Substitutions in an antibody Fv against a bacterial short chain dehydrogenase

The target is a bacterial short chain dehydrogenase, possibly just one domain of it.

Target sequence: MNRTVLITGAGTGFGREIALRLAARQWTVIAGVEIPSQIFQLEHEAEQRGVVVQVEKLDVTDAADRARFSMLDVDVLLADFSHLRQFRVIL

Starting Fv, numbered sequentially along each chain: VH: QVQLQESGPGLVKPSQTLSLTCTVSGGSLISRGYQWSWIRQPPGKGLEWIGVILYDGETNYSPSLKSRVSISWDTSKNQFSLKLSSVTPADTAVYYCARGLLRRNTYAIDYWGQGTMVTVSS VL: QSALTQPPSVSGTPGQSVTISCAGANNKIFPFMKVSWYQQLPGTAPKLMIYKDDKRPSGIPDRFSGSKSGNTASLTISGLQAEDEADYYCASLLNQTTYVFGTGTKLTVL

The predicted pose of the binder on its target:
């Protein structure tokens, strides 16, 4: 069964690695990155690993960015990358 | 330039196994970043993705066909093949082999064979 | 049921613009998925026209353009020509392992 996840702060560090690894485990991954240049960087890394990650600009402090995700419904939201939980996301 | 050519019987009896081979020229099956697909199209109907074999030999199949489909390859002949078991007249279609490209984190099918018609009839 | 729904047919006259829509069944996730478009001329194999929502492969005229907004992807053909008469399919990954084609749209050039 394929699961869906939104990961905020996925442009660097632990968030980026979790996004790539969940995609490798056949999750549908939506990765929010804070800086536009991180979109290309994460997409390139996903390509190198042979996985697809749906990368979007998401600065959680920016109201316009949050509004673009208002209808998104995923199984899990990862904001601090310490836990996986199933819940609905309304940003 | 990559070219793909389907081959196999055009007529298959119900309950038998449909078997097709795609011969690839102008490129290698094992090139990283490429995926090798089968797609079918019943007469007068739309395209249906069947499945894929990846550069490392892993396969993924359409959930609706997974119990009956097998995709394999022979890298020494640069060929990949489709087997679809227990066919019925509903499996009558033009069958395409194709190359998929994973590029910039998206998947698209950039080269298609010409297609081969397979009729399932007694 | 297909996960991607297209109108069965659209029509236009030479020189006009036409738009073909592609709507995802799962409106909660589809806005974030990337869409490709394929042209199938009568009696031929499909040809990739657009990928990643709005990118054209080399050799595809710029009168073919793609866009995506909300739960709808669109292919727009401007400057319609007789040779554009074909079937058009959108397609997308449903997940990491499954690709799906839309229901298809027949374009008639009057």
């Amino acid at each position: 069964m394929n699961r869906t996840v939104l990961i905020t702060g996925a442009g660097t560090g632990f968030g980026r690695e979790i996004a790539l690894r969940l995609a490798a485990r056949q999750w549908t991954v939506i990765a929010g990155v804070e800086i536009p240049s991180q979109i290309f960087q994460l997409e390139h890394e996903a390509e190198q690993r042979g996985v697809v990650v749906q990368v979007e600009k998401l600065d959680v402090t920016d109201a316009a960015d949050r509004a673009r995700f208002s209808m998104l419904d995923v199984d899990v939201l990862l904001a601090d990358f310490s836990h996986l939980r199933q819940f609905r996301v309304i940003l | 330039q990559v070219q793909l050519q389907e081959s196999g019987p055009g007529l298959v009896k119900p309950s038998q196994t449909l078997s097709l081979t795609c011969t690839v020229s102008g490129g290698s099956l094992i090139s990283r970043g490429y995926q090798w697909s089968w797609i079918r199209q019943p007469p007068g109907k739309g395209l249906e993705w069947i499945g894929v074999i990846l550069y490392d030999g892993e396969t993924n199949y359409s959930p609706s066909l997974k119990s009956r489909v097998s995709i394999s390859w022979d890298t020494s002949k640069n060929q990949f093949s489709l087997k679809l078991s227990s066919v019925t007249p509903a499996d009558t279609a033009v069958y395409y082999c194709a190359r998929g490209l994973l590029r910039r984190n998206t998947y698209a099918i950039d080269y298609w064979g010409q297609g081969t018609m397979v009729t399932v009839s007694s | 049921q297909s996960a991607l729904t297209q109108p069965p047919s659209v029509s236009g006259t030479p020189g006009q613009s036409v738009t073909i829509s592609c709507a995802g069944a799962n409106n909660k996730i589809f806005p974030f998925m990337k869409v490709s478009w394929y042209q199938q001329l009568p009696g031929t194999a499909p040809k990739l026209m657009i990928y990643k929502d709005d990118k054209r492969p080399s050799g595809i005229p710029d009168r073919f353009s793609g866009s995506k907004s909300g739960n709808t992807a669109s292919l727009t053909i401007s400057g319609l020509q007789a040779e554009d008469e074909a079937d058009y399919y959108c397609a997308s990954l449903l997940n990491q392992t499954t690709y799906v084609f839309g229901t298809g749209t027949k374009l008639t050039v009057l």

Every structure here, and every gain, loss or lack of change in binding, is a computational estimate rather than a measurement.

1. The heavy-chain Q35R variant is predicted to bind more tightly than the starting design. Gln35, in CDR-H1, makes no steady target contact, whereas the longer arginine hydrogen bonds to the backbone of target Gly50. Heavy-chain Arg32 also settles against that glycine, while light-chain Asn95 loses its hydrogen bond to target Asn2. Arginine's reach to an exposed loop backbone probably explains the gain, and Q35R is carried forward.

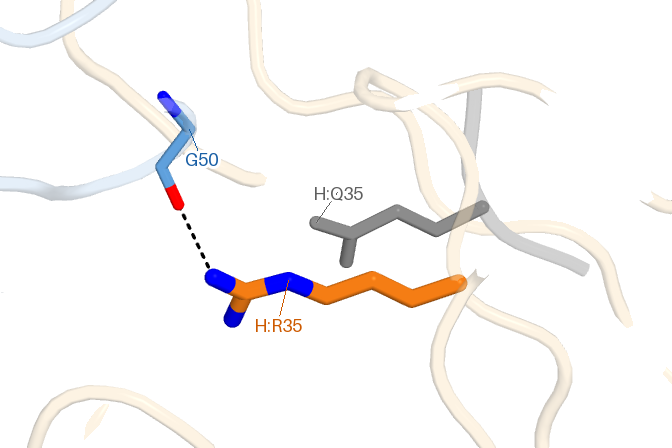
Heavy-chain Q35R beside target Gly50, with the old side chain gray, the new one orange and the target blue. Only one of the repeated predictions is pictured each time, with dashes for its possible hydrogen bonds; the text goes by what most predictions agree on, which may be fewer bonds.

2. Relative to the best design so far, heavy-chain R103K gives an equivalent binder in the model. This CDR-H3 arginine only grazes target Glu47, and lysine packs against it. The charge is conserved and the closer contact brings no evident benefit, so Arg103 stays.

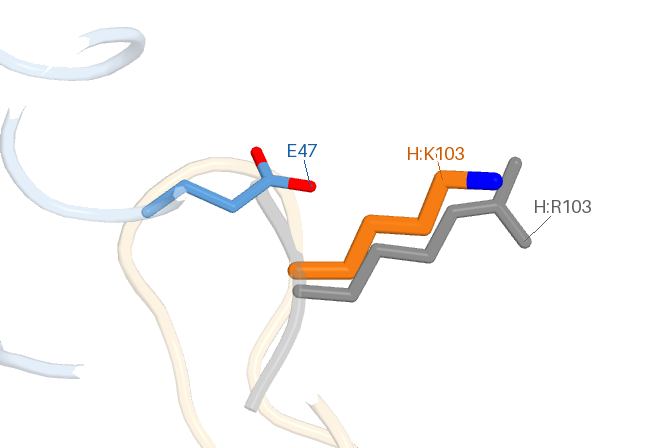
Heavy-chain R103K with target Glu47.

3. Light-chain K28F appears, computationally, to impair binding severely. Lys28, in CDR-L1, lies against target Asp73, and their backbones share a hydrogen bond. Phenylalanine gives up both contacts for packing on target Met71, and light-chain Ile29 comes off target Ile30. The ring likely pulls the loop out of position, so we keep lysine.

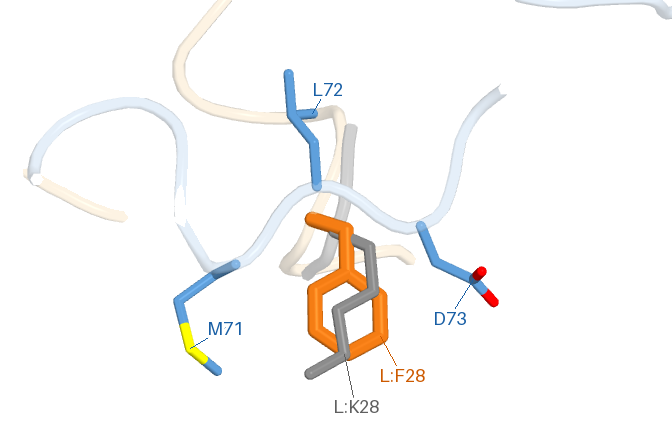
Light-chain K28F with target Met71, Leu72 and Asp73.

4. Heavy-chain R32K is predicted to be neutral for binding. Arg32, in CDR-H1, packs on target Arg49 and Gly50, while lysine only brushes these and Gln48. The close packing seems to contribute little, but with nothing gained, arginine remains.

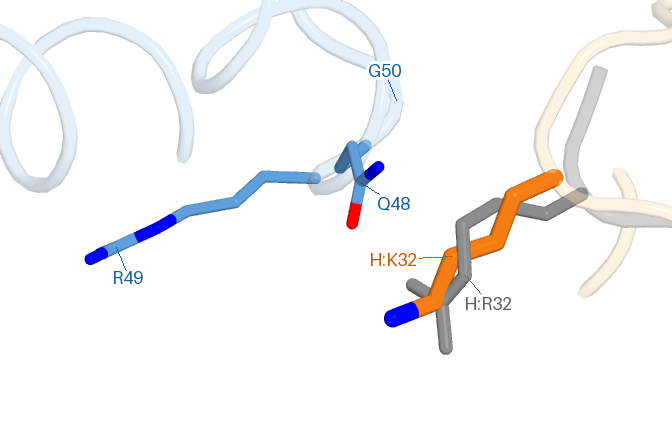
Heavy-chain R32K with target Gln48, Arg49 and Gly50.

5. The light-chain N95T variant has a higher predicted affinity than the best design so far. Both side chains pack on target Asn2, so the difference seems to lie further along CDR-L3, where Gln96 picks up target Val51 and Thr97 hydrogen bonds to target Gln26. Heavy-chain Arg32 lets go of target Gly50. The small, polar threonine may seat the loop better, and it is carried forward.

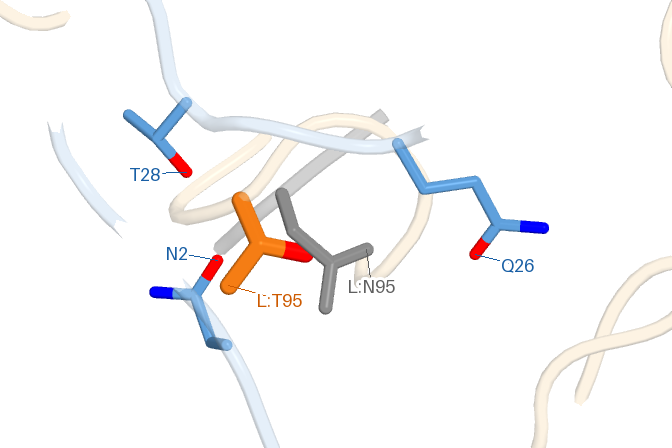
Light-chain N95T with target Asn2, Gln26 and Thr28.

6. Against the best design so far, light-chain M33H makes a poorer predicted binder. Met33, in CDR-L1, packs on target Gln54, but histidine hardly reaches it or target Thr28. Light-chain Leu93 also loses target Val52, and heavy-chain Arg32 and Arg35 lose target Arg49 and Gly50, respectively. A flexible methionine probably fits this strand surface better than a rigid polar ring, and it stays.

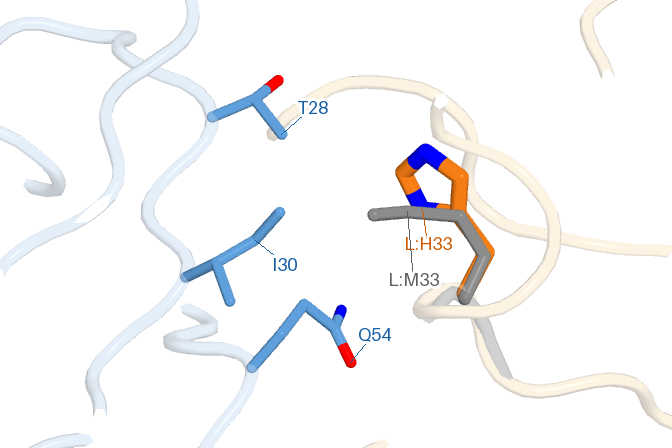
Light-chain M33H with target Thr28, Ile30 and Gln54.

7. Heavy-chain R32W appears to weaken binding in the model. Tryptophan packs on target Arg49 as arginine does, and light-chain Met33 gains target Thr28. However, the hydrogen bonds from heavy-chain Arg35 to target Gly50 and light-chain Thr97 to target Gln26 go, as does light-chain Gln96's contact with target Val51. The bulky indole may shift the whole Fv, and it is dropped.

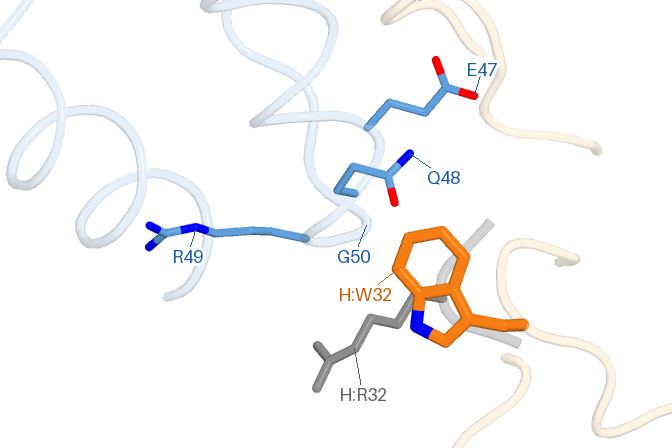
Heavy-chain R32W with target Glu47, Gln48, Arg49 and Gly50.

8. Light-chain T95I is predicted to be strongly detrimental. Isoleucine still packs on target Asn2, and light-chain Leu94 gains a backbone hydrogen bond to target Thr28. But light-chain Lys28 loses its backbone bond to target Asp73, and light-chain Gln96 leaves target Val51. Threonine and isoleucine are both beta-branched, so the extra bulk or missing hydroxyl is the likely cause. Thr95 is retained.

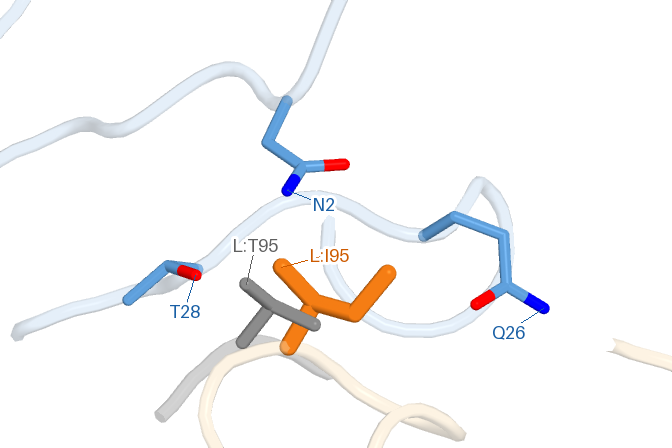
Light-chain T95I with target Asn2, Gln26 and Thr28.

9. The heavy-chain R104K variant is expected to bind about as tightly as the best design so far. This CDR-H3 residue hydrogen bonds to target Glu47 through its own backbone, which lysine does equally well. That presumably explains the tolerance, and Arg104 stays.

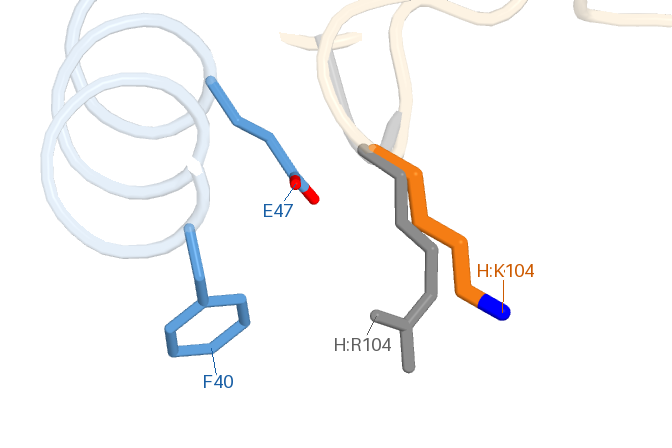
Heavy-chain R104K with target Phe40 and Glu47.

10. Relative to the best design so far, light-chain Q96A makes a much poorer predicted binder. Gln96 packs on target Ala23, Gln26, Val51 and Val52, and hydrogen bonds to the backbones of Trp27 and Val52. Alanine keeps only the Gln26 contact and adds a backbone bond to target Thr28. The hydrogen bonds of heavy-chain Arg35 and light-chain Thr97 also disappear. Glutamine looks like an anchor, its amide bridging two target segments that a methyl group cannot span, and we keep it.

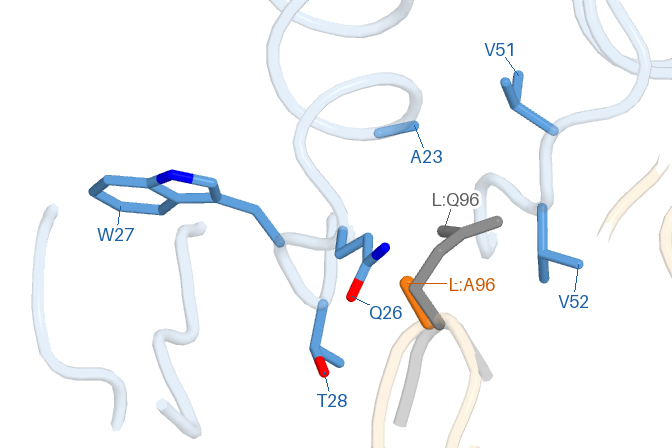
Light-chain Q96A with target Ala23, Gln26, Trp27, Val51 and Val52.

11. Heavy-chain E58R/N105Q appears to lower the computed affinity. Position 58, in CDR-H2, only skims target Gln26 with either side chain. In CDR-H3, Asn105 packs on target Glu43, Val52 and Val53 and bonds to the Val53 backbone; glutamine adds bonds to the Glu43 and Val51 backbones. Meanwhile, heavy-chain Arg35 and Leu102 lose target Gly50, and heavy-chain Arg32 loses target Arg49. The new bonds may come at their neighbors' expense, though we cannot separate the two substitutions. Neither is kept.

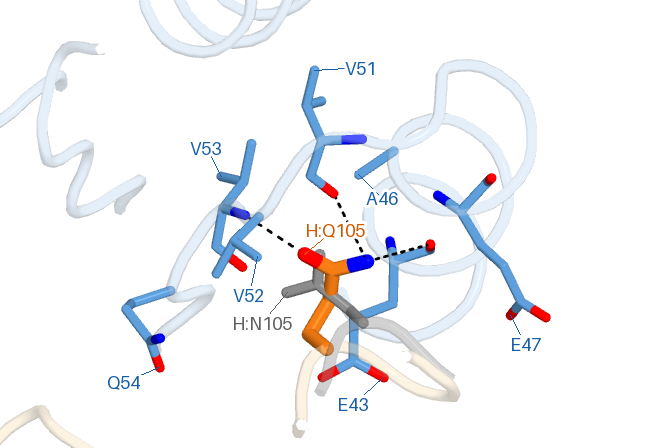
Heavy-chain N105Q with target Glu43, Val51, Val52 and Val53.

12. Together, heavy-chain R32V/light-chain Q96W are predicted to be highly detrimental. The model cannot place this variant reliably, so there are no new contacts to interpret. Losing the glutamine anchor is a plausible cause given trial 10, but valine may contribute too. Both are discarded.

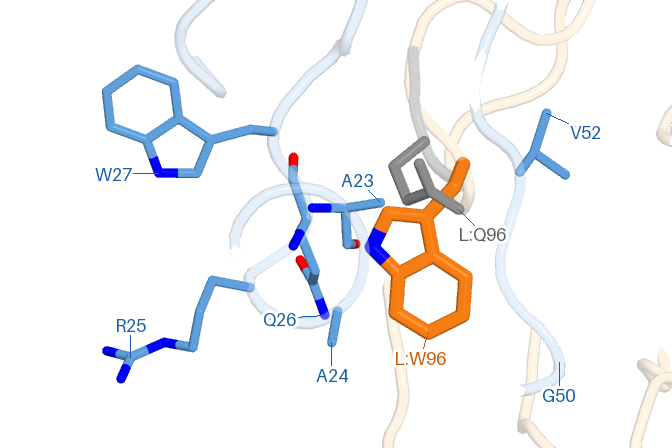
Light-chain Q96W with target Ala23, Gln26, Trp27 and Val52.

13. The heavy-chain R32K variant, now with light-chain Thr95 present, is predicted to bind about as well as the best design so far. Lysine packs on target Arg49 just as arginine does. Either long, flexible side chain seems adequate, and Arg32 remains.

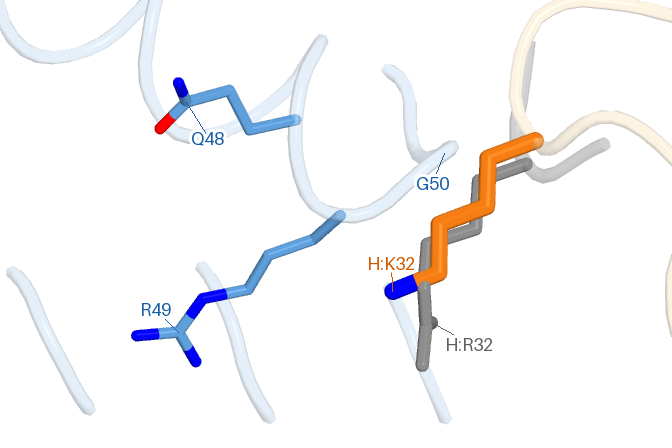
Heavy-chain R32K with target Gln48, Arg49 and Gly50.

14. Compared with the best design so far, light-chain K28E/T95P gives a poorer binder in the model. Glu28 keeps lysine's packing on target Met71, but loses the backbone bond to target Asp73 and brings a like charge near it. Pro95 packs on target Thr4 instead of Asn2. Light-chain Met33 gains target Thr28, but light-chain Gln96 loses target Ala23 and Gln26, and heavy-chain Arg35 loses its hydrogen bond. Charge repulsion and a distorted CDR-L3 could each be responsible, and neither substitution is kept.

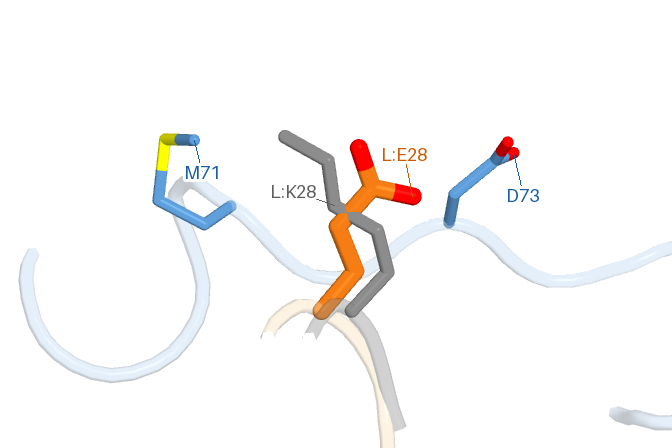
Light-chain K28E with target Met71 and Asp73.

15. Heavy-chain G33L/N105G appears to improve the modelled binding. In CDR-H1, Gly33 has no steady contact, whereas leucine packs on Glu47 in a target helix. Gly105 gives up asparagine's packing and hydrogen bond, only grazing target Glu43, Glu47, Val52 and Val53. Light-chain Ile29 gains target Thr4. Leucine may supply useful surface while glycine relaxes CDR-H3, but the pair does not tell us which matters. Both are carried forward.

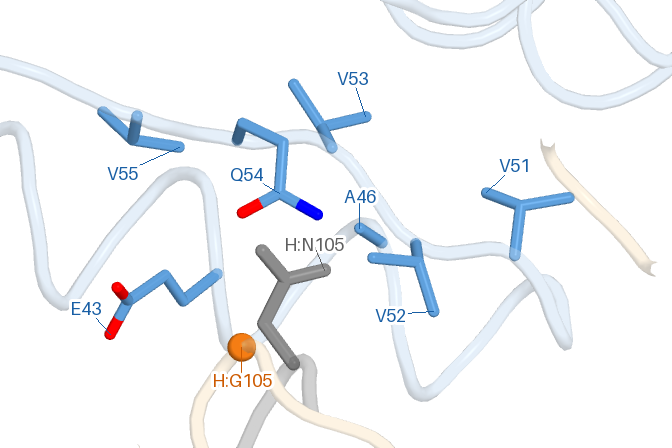
Heavy-chain N105G with target Glu43, Val52 and Val53.

16. Applied to this design, heavy-chain G105P is predicted to be detrimental. Proline packs on target Glu43, which glycine only skims, and heavy-chain Arg104 gains target Phe40. The contacts do not explain the loss; proline may force an unfavorable loop conformation. Gly105 stays.

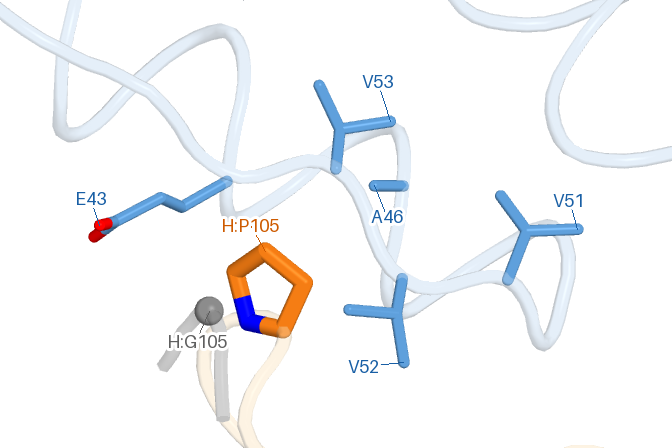
Heavy-chain G105P with target Glu43, Val52 and Val53.

The best design overall comes from trial 15 and carries heavy-chain G33L/Q35R/N105G and light-chain N95T. It is predicted to bind far better than the start, with a confidently modelled interface.

Final sequence: VH: QVQLQESGPGLVKPSQTLSLTCTVSGGSLISRLYRWSWIRQPPGKGLEWIGVILYDGETNYSPSLKSRVSISWDTSKNQFSLKLSSVTPADTAVYYCARGLLRRGTYAIDYWGQGTMVTVSS VL: QSALTQPPSVSGTPGQSVTISCAGANNKIFPFMKVSWYQQLPGTAPKLMIYKDDKRPSGIPDRFSGSKSGNTASLTISGLQAEDEADYYCASLLTQTTYVFGTGTKLTVL

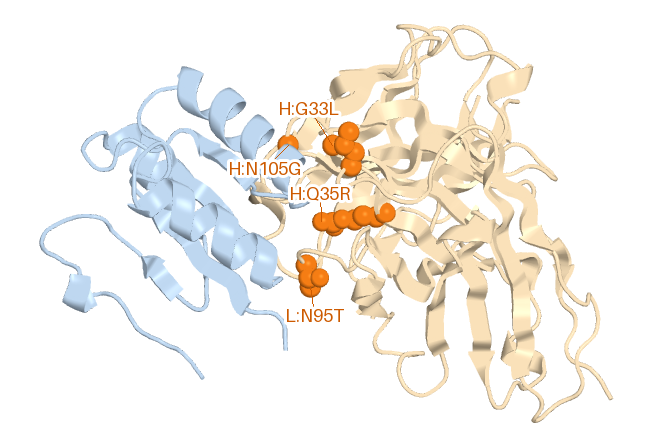
The final complex, with the target pale blue, the binder pale orange and side chains that differ from the start as orange spheres.

The predictions favor a binder that holds the target's Gly50 to Val52 loop from both chains. They call for glutamine at light-chain 96, bonding to the target's Trp27 and Val52 backbones, and arginine at heavy-chain 35, reaching the Gly50 backbone. Heavy-chain Leu102 and light-chain Leu93 pack on the same loop. Light-chain Phe32 covers target Ile30, Phe69 and Leu72, while light-chain Lys34 and Lys52 form salt bridges with target Glu56 and Glu43, although none of these five binder residues is tested by substitution.

Around this core, the preferred light-chain residues are lysine at 28 beside target Asp73, flexible methionine at 33 and small, polar threonine at 95. In the heavy chain, Leu33 and Gly105 are favored as a pair, and arginine or lysine serves at 32, 103 and 104. The predictions argue against aromatic rings at heavy-chain 32 or light-chain 28 and 33, isoleucine at light-chain 95, alanine at light-chain 96 and proline at heavy-chain 105. They also caution against buying a new local contact at the cost of the backbone hydrogen bonds to target Gly50 or Asp73.